The target is a carrier domain-containing protein from Chitinophaga.

Target sequence: MIDTQKFLQEFKEQYVDGEATGMTMDSEFKKFPSWDSLTAISLLAEIKYRYNVDIEEDELNGCSRVADVYHLIEKKIAHA

Starting nanobody, numbered sequentially along the chain: QVQLQESGGGLVQAGGSLRLSCTVSGRILVLSAMGWFRQAAGKGREFVAAMFPLLGTTYHTDSVKGRFTISKDSAKNTMYLQMNSLKPEDTAVYYCAHKRRSLEYEDLANADNWGQGTQVTVSS

In silico complex, binder last:
């Protein structure tokens, strides 16, 4: 089980400094100011590095809240 | 959060070699740039070399190409600059630098983090 506070901090780190302030597990991450293709690439690369989980672009597109990405990662870990 | 510490500088004869180390405390994002700059007395800080972990690529400024090699040991969280065939004009304070969310070495001029620097002096 991934520590949710650590996961949230790691998620926020993919954004431009100061542009993810106030983000929580329930936040809609695509609505934060510096969400773009670079942020998405950074996030997916970091998830692969930290959790050894491959998330496809269409799977990420199906997520809206930070918690959705967290649960997707845990689901993939459980089926690995 | 990320802190960088250089080591390995010193006095060396022309033609000699040194290996600089940049030890990283904290986490480096996969989408980042790491690199080396140098500053000779009375001059501006100039780019030396960069590496990009995501792409697996490196860049070296023309004046050091073939003589300097940037590399990383991920197990030790340490970046290196191997400097061979040193010349008196390589004398400078060498700084390591880190920039998040970067795929271009030019971004390192505005790095998020800098080390404190290590002196390299090349005597003739």
């Amino acid at each position: 089980m991934i520590d949710t506070q650590k996961f949230l901090q790691e998620f926020k780190e993919q954004y431009v400094d100061g542009e993810a302030t106030g983000m929580t597990m329930d936040s809609e991450f695509k609505k934060f100011p510096s969400w773009d293709s670079l942020t998405a690439i950074s996030l997916l690369a970091e998830i692969k590095y930290r959790y050894n989980v491959d998330i496809e672009e269409d799977e990420l597109n199906g997520c809206s809240r930070v918690a959705d990405v967290y649960h997707l990662i845990e689901k993939k870990i459980a089926h690995a | 959060q990320v802190q960088l510490q250089e080591s390995g500088g010193g006095l060396v004869q022309a033609g000699g070699s040194l290996r600089l180390s940049c030890t990283v405390s904290g986490r480096i994002l996969v989408l980042s740039a790491m690199g080396w700059f140098r500053q000779a007395a009375g001059k501006g800080r100039e780019f030396v070399a960069a590496m990009f972990p995501l792409l697996g690529t490196t860049y070296h400024t023309d004046s050091v190409k073939g003589r300097f090699t940037i590399s990383k040991d991920s197990a030790k969280n340490t970046m290196y600059l191997q400097m061979n065939s040193l010349k008196p004009e390589d004398t400078a304070v060498y700084y390591c630098a880190h920039k998040r969310r970067s795929l271009e070495y030019e971004d390192l001029a505005n790095a998020d983090n800098w080390g404190q620097g290590t002196q390299v002096t090349v005597s003739s």

Binding was never measured here; every structure and outcome is a computed prediction.

## Histidine at 31

What does histidine in place of the binder's Leu31 do? This CDR1 leucine packs against the target's Leu38 and Ser42. Predicted binding is weaker, and the starting design remains the baseline. The variant has no reliable pose, but a polar ring may be a poor partner for the target's leucine.

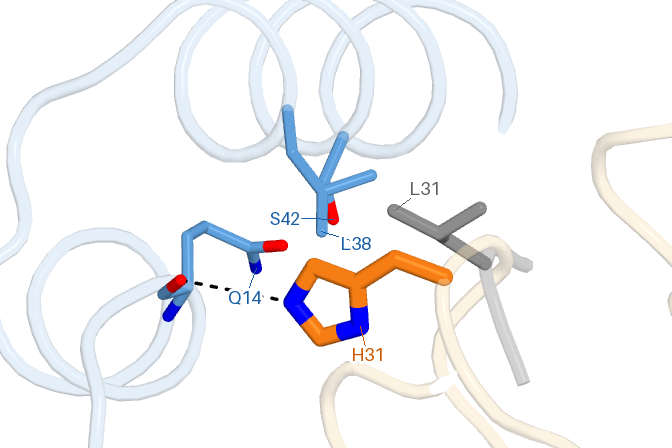
Histidine in place of binder Leu31 near target Gln14, Leu38 and Ser42, with the old side chain gray, the new one orange and the target's residues blue. In every panel, a dashed line is a polar contact in that particular model; some don't hold up in repeat predictions, and the text doesn't count them.

## Lysine at 101

How does lysine fare in place of Arg101, in CDR3? The arginine hydrogen-bonds to the target's Thr39 and Gln14 backbone, lies against Val16 and Leu38, and forms a salt bridge with Asp36. The modelled interaction gets stronger, making this the baseline.

Lysine gives up the salt bridge and Val16, but keeps the hydrogen bonds and packs on the target's Leu38, Thr39 and Ser42. Binder Leu29 also gains contact with target Gln14. The smaller charged tip probably fits this polar site better.

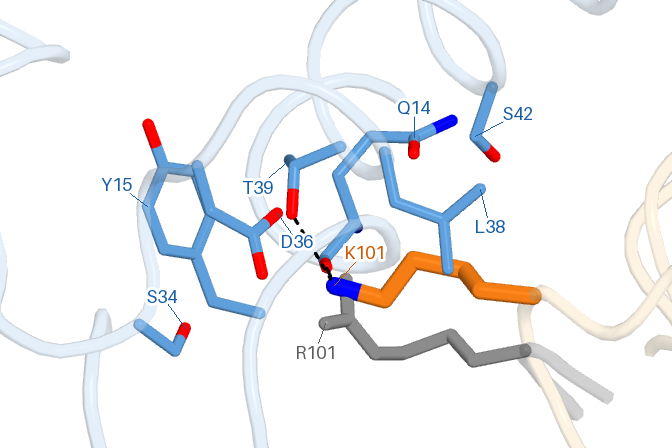
Lysine in place of binder Arg101, with target Gln14, Asp36, Leu38, Thr39 and Ser42.

## Tyrosine at 29

What happens with tyrosine in place of Leu29, the CDR1 residue now resting on the target's Gln14? Predicted binding is much weaker, so leucine stays. No dependable pose emerges, though the large, rigid ring may be hard to accommodate.

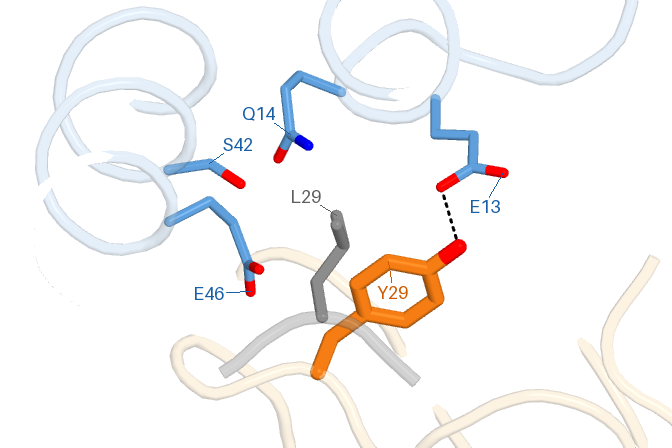
Tyrosine in place of binder Leu29, with target Glu13, Gln14, Ser42 and Glu46.

## Positions 54 and 109

What comes of lysine in place of Leu54, together with valine in place of Ala109? Leu54, in CDR2, touches the target's Ala45, while Ala109, in CDR3, has no lasting contact. The pair is strongly favored by the calculation, and both enter the baseline.

Lys54 lies against the target's Tyr49, and Val109 makes no steady contact either. Binder Leu31 picks up target Ala45 and binder Leu103 picks up Leu38, while binder Arg27 and Leu29 let go of target Arg50 and Gln14. The gain may reflect this resettling, and neither replacement can take sole credit.

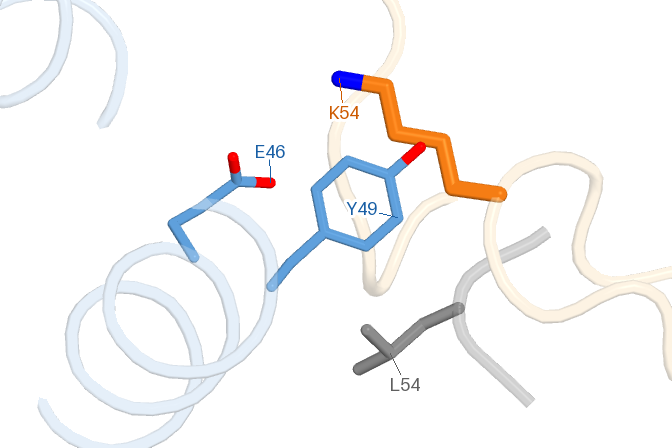
Lysine in place of binder Leu54 near target Glu46 and Tyr49, with the old binder laid onto the new pose.

## Arginine at 30

How does the binder respond to arginine in place of Val30? This CDR1 valine nestles against the target's Ala45, Glu46 and Tyr49, with a backbone hydrogen bond to Glu46. The variant scores far below the baseline and is dropped. Its pose is uncertain, but a long, charged side chain seems ill suited to a spot filled by a compact hydrophobic one.

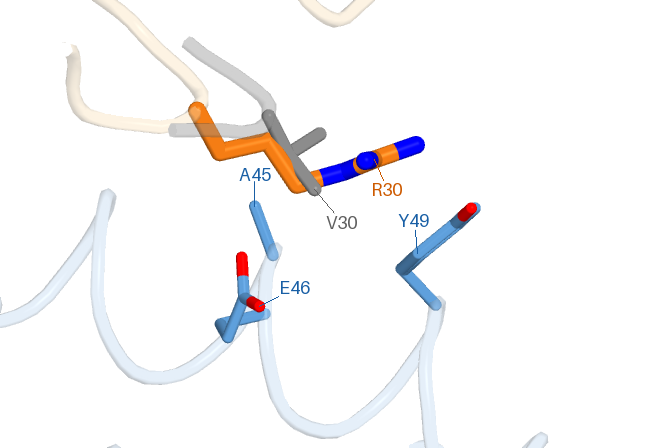
Arginine in place of binder Val30, with target Ala45, Glu46 and Tyr49.

## Asparagine at 29

What about asparagine in place of Leu29, which now leans on the target's Glu46? The binder is predicted to bind much worse, and leucine is kept. Asn29 forms a hydrogen bond to the backbone of target Glu13, which apparently does not make up for losing leucine's nonpolar shape.

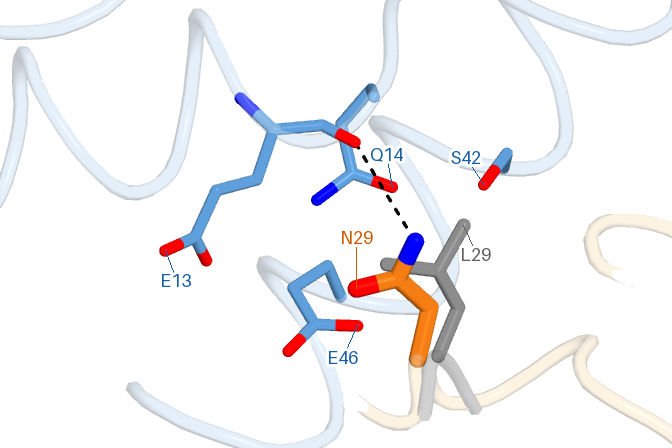
Asparagine in place of binder Leu29, with target Glu13, Gln14, Ser42 and Glu46.

## Rings at 31 and 103

What follows from phenylalanine in place of Leu31 and tyrosine in place of Leu103? Leu31 covers the target's Ile41, Ser42 and Ala45, and Leu103, in CDR3, meets Leu38 on the same helix. The calculation strongly disfavors the pair, so both leucines remain. The model cannot place this variant with confidence; either ring could be too bulky against the helix.

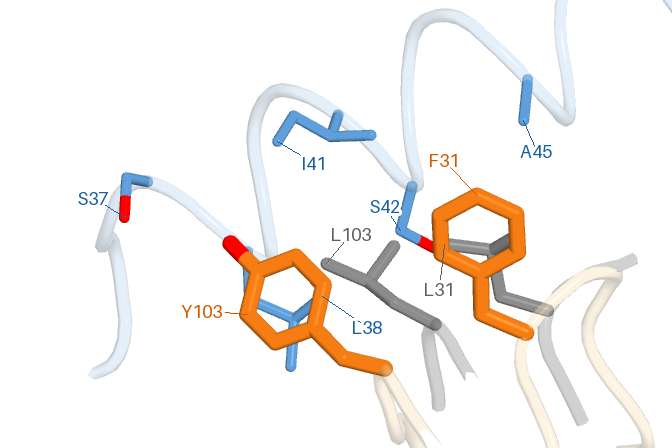
Phenylalanine and tyrosine in place of binder Leu31 and Leu103, with target Leu38, Ile41, Ser42 and Ala45.

## Lysine at 30

How does lysine do in place of Val30, the binder's contact with target Ala45, Glu46 and Tyr49? The modelled interaction gets much weaker, and valine stays. As with arginine, there is no trustworthy pose. Length and positive charge both seem unwelcome, even beside the target's acidic Glu46.

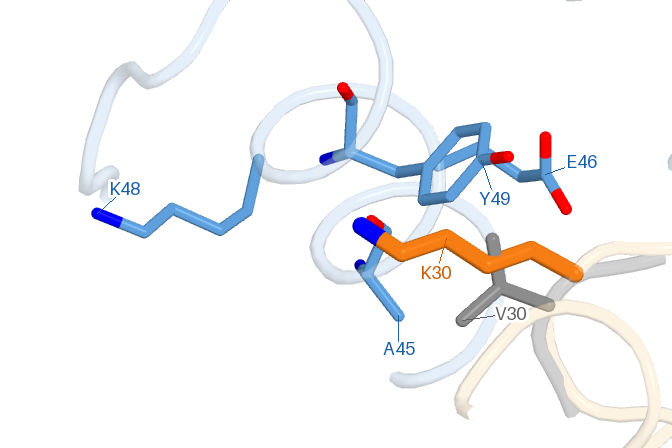
Lysine in place of binder Val30, laid onto the earlier design's pose, with target Ala45, Glu46, Lys48 and Tyr49.

## Positions 30 and 54

What is the effect of leucine in place of Val30 plus methionine in place of Lys54? Both old residues touch the target's Tyr49, and Val30 also meets Ala45 and Glu46. This variant scores below the baseline and is set aside.

Leu30 keeps valine's contacts, while Met54 sits on target Ala45, which binder Leu31 loses. Binder Leu29 regains target Gln14, and binder Arg100 trades a hydrogen bond to the target's Glu13 backbone for a salt bridge with Asp17. Either replacement may have nudged the binder into a poorer fit.

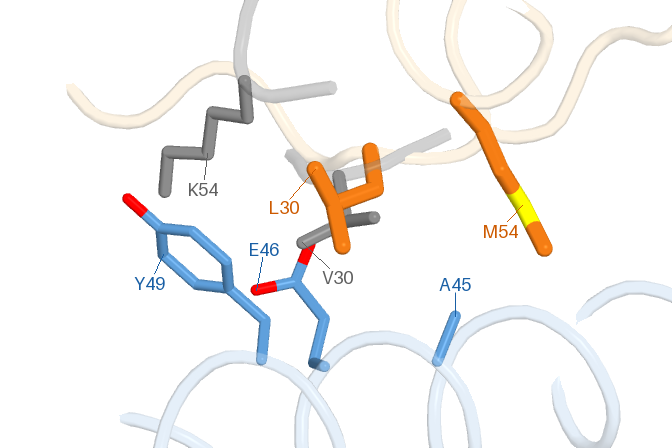
Leucine and methionine in place of binder Val30 and Lys54, with target Ala45, Glu46 and Tyr49.

## Positions 30 and 100

Where does isoleucine in place of Val30 lead, when paired with phenylalanine in place of Arg100? Val30 sits on the target's Ala45, Glu46 and Tyr49, and Arg100, in CDR3, hydrogen-bonds to its Glu13 backbone. Predicted binding is weaker, leaving the baseline as it was.

Ile30 preserves valine's contacts, but Phe100 only grazes the target's Glu13, Gln14 and Tyr15. The lost hydrogen bond is a plausible cause, although the extra bulk at 30 could also matter.

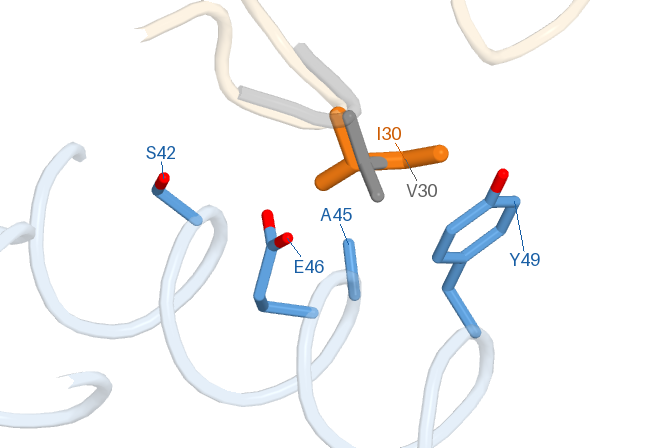
Isoleucine in place of binder Val30, with target Ser42, Ala45, Glu46 and Tyr49.

## Histidine at 101

What changes with histidine in place of Lys101? The lysine hydrogen-bonds to the target's Thr39 and Gln14 backbone and runs alongside Leu38 and Ser42. Histidine is disfavored by the calculation, so lysine is retained.

His101 hydrogen-bonds to target Gln14 and Ser42 and packs on Thr39 and Ser42, while binder Arg100 loses its bond to target Glu13. The shorter ring probably cannot reproduce lysine's reach.

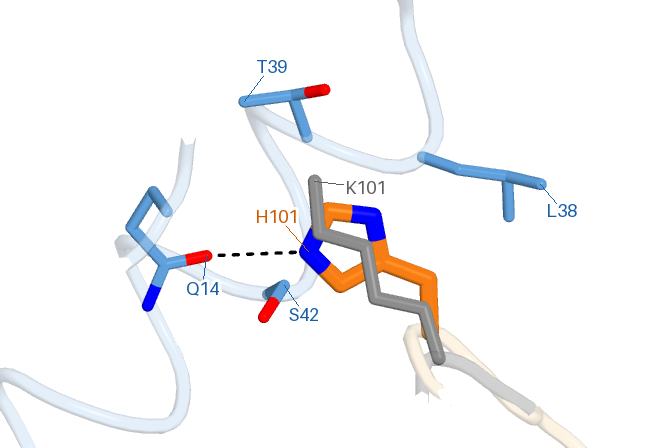
Histidine in place of binder Lys101, with target Gln14, Leu38, Thr39 and Ser42.

## Positions 29, 54 and 109

What do glycine in place of Leu29, leucine in place of Lys54 and alanine in place of Val109 do together? Leu29 touches the target's Glu46, Lys54 touches Tyr49, and Val109 has no steady partner. The variant is predicted to bind far worse, and none is kept.

Gly29 hardly reaches target Glu46, Leu54 still meets Tyr49, and Ala109 has no lasting contact. Binder Arg100 loses its bond to target Glu13. Glycine may loosen CDR1, but this variant also undoes an earlier favored pair, so the cause is unclear.

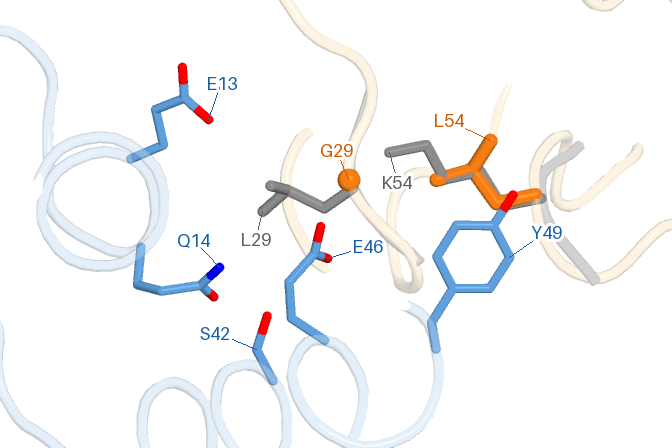
Glycine and leucine in place of binder Leu29 and Lys54, with target Glu13, Gln14, Ser42, Glu46 and Tyr49.

## Positions 27, 28 and 104

How does the design fare with lysine in place of Arg27, leucine in place of Ile28 and serine in place of Glu104? Arg27, in CDR1, rests on the target's Glu13; neither its neighbor Ile28 nor Glu104, in CDR3, holds a steady contact. Predicted binding is stronger, and all three join the baseline.

Lys27 still rests on target Glu13, now near the like-charged Arg50, and Leu28 and Ser104 have no regular partners. The contacts do not explain the gain.

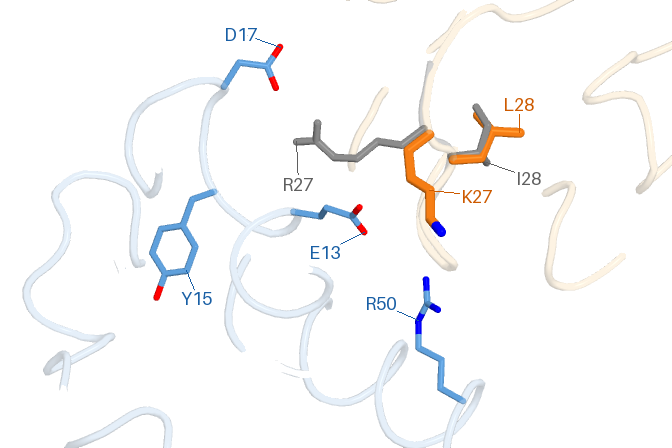
Lysine and leucine in place of binder Arg27 and Ile28, with target Glu13, Tyr15, Asp17 and Arg50.

## Positions 101 and 103

What results from leucine in place of Lys101 and tryptophan in place of Leu103? Lys101 hydrogen-bonds to the target's Thr39 and Gln14 backbone amid packing on Gln14, Leu38 and Ser42, while Leu103 touches Leu38 and Ile41. The modelled interaction gets far weaker, so the baseline stands.

Trp103 keeps the same partners, and Leu101 lies on target Leu38 and Ser42 but has no polar tip for hydrogen bonding. Binder Leu31 loses target Ala45, and binder Arg100 swaps its Glu13 bond for contact with Val16. The missing hydrogen bonds are a likely cost, though tryptophan's bulk may contribute.

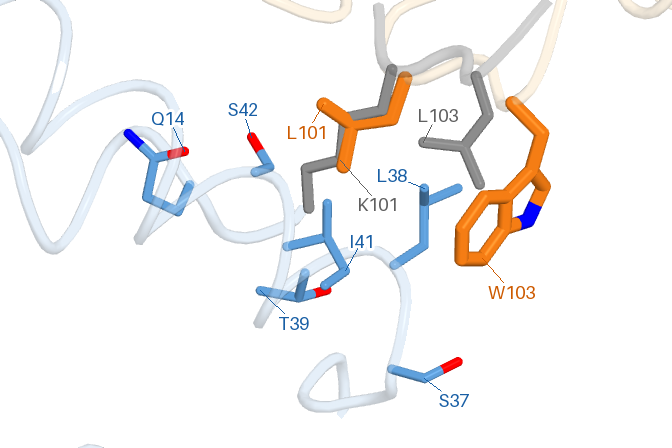
Leucine and tryptophan in place of binder Lys101 and Leu103, with target Gln14, Leu38, Thr39, Ile41 and Ser42.

## Leucine at 54

What does leucine in place of Lys54 do on its own? In this baseline, the lysine packs on the target's Tyr49 and forms a salt bridge with Glu46, close to the like-charged Arg50. Predicted binding is essentially unchanged, and lysine stays.

Leu54 keeps only the Tyr49 contact. Attraction to the target's Glu46 and repulsion from its Arg50 may roughly cancel, making the charge dispensable here.

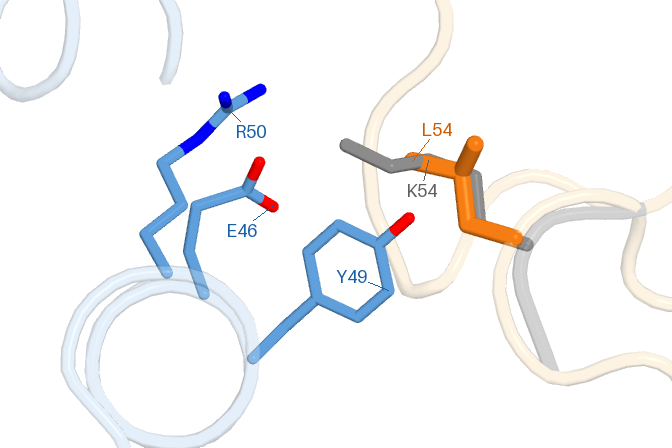
Leucine in place of binder Lys54, with target Glu46, Tyr49 and Arg50.

## Tyrosine at 29 in a new setting

How does tyrosine in place of Leu29 fare now that the leucine only brushes the target's Glu13, Gln14, Ser42 and Glu46? It scores far below the baseline and is discarded. Tyr29 does pack on target Glu13 and Glu46, so closer contact is not enough. Leucine's size and nonpolar character may instead help shape CDR1.

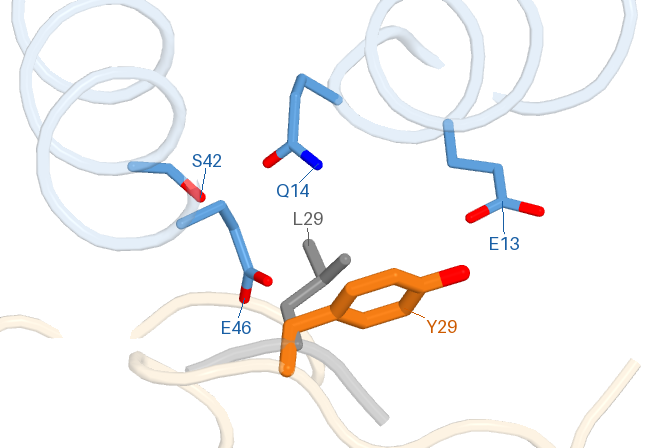
Tyrosine in place of binder Leu29, with target Glu13, Gln14, Ser42 and Glu46.

## Positions 27, 30 and 31

What happens with asparagine in place of Lys27, arginine in place of Val30 and tryptophan in place of Leu31? Lys27 touches the target's Glu13, while Val30 and Leu31 span its Ile41, Ser42, Ala45, Glu46 and Tyr49. The combination is heavily disfavored by the calculation and is not kept. No reliable pose is found. Arginine at 30 was already very costly alone, so little can be said about the other two.

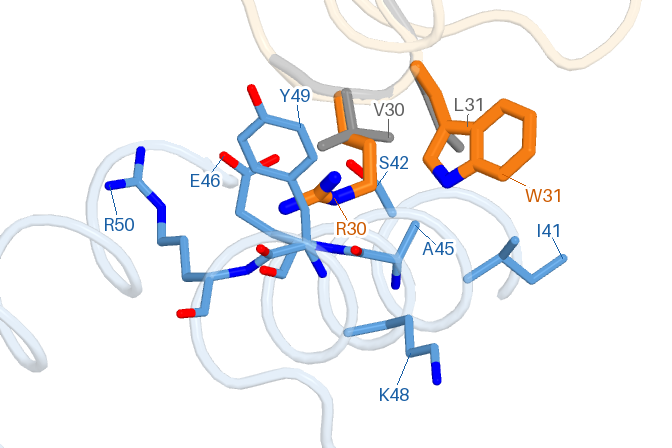
Arginine and tryptophan in place of binder Val30 and Leu31, laid onto the earlier design's pose, with target Ile41, Ser42, Ala45, Glu46 and Tyr49.

## What the target wants

The best design carries Lys27, Leu28, Lys54, Lys101, Ser104 and Val109. It is predicted to bind far better than the start, with a confidently modelled interface.

Final sequence: QVQLQESGGGLVQAGGSLRLSCTVSGKLLVLSAMGWFRQAAGKGREFVAAMFPKLGTTYHTDSVKGRFTISKDSAKNTMYLQMNSLKPEDTAVYYCAHKRKSLSYEDLVNADNWGQGTQVTVSS

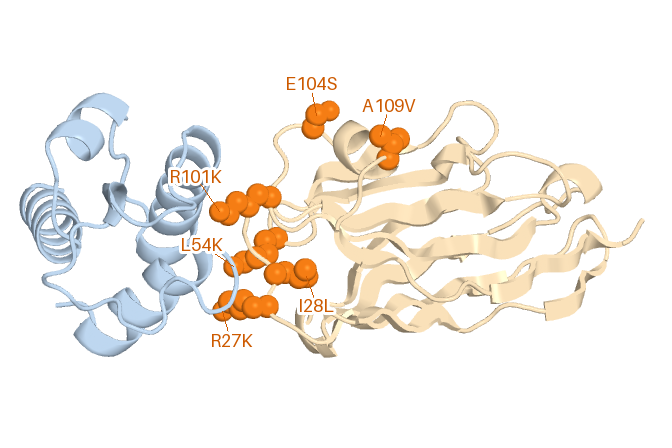
The whole final complex, with the target pale blue, the binder pale orange and side chains that differ from the start as orange spheres.

The predictions favor modest aliphatic side chains along the target's helix from Leu38 to Tyr49. Binder Val30 sits on Ala45, Glu46 and Tyr49, Leu31 on Ile41, Ser42 and Ala45, and Leu103 on Leu38 and Ile41. Leucine is also preferred at binder position 29, despite its light contact.

In CDR3, they favor long hydrogen-bond donors. Lysine at 101 reaches the target's Thr39 and Gln14 backbone and outperforms both arginine and histidine. Arg100 bonds to the target's Glu13 backbone, though it was never replaced alone. Position 54 is more forgiving, with lysine or leucine against target Tyr49.

The calculation argues against long, positively charged side chains at 30, histidine at 31, and tyrosine or asparagine at 29. Large aromatic rings at 31 and 103, and nonpolar residues at 100 and 101, also look risky, although these were tried only alongside other replacements.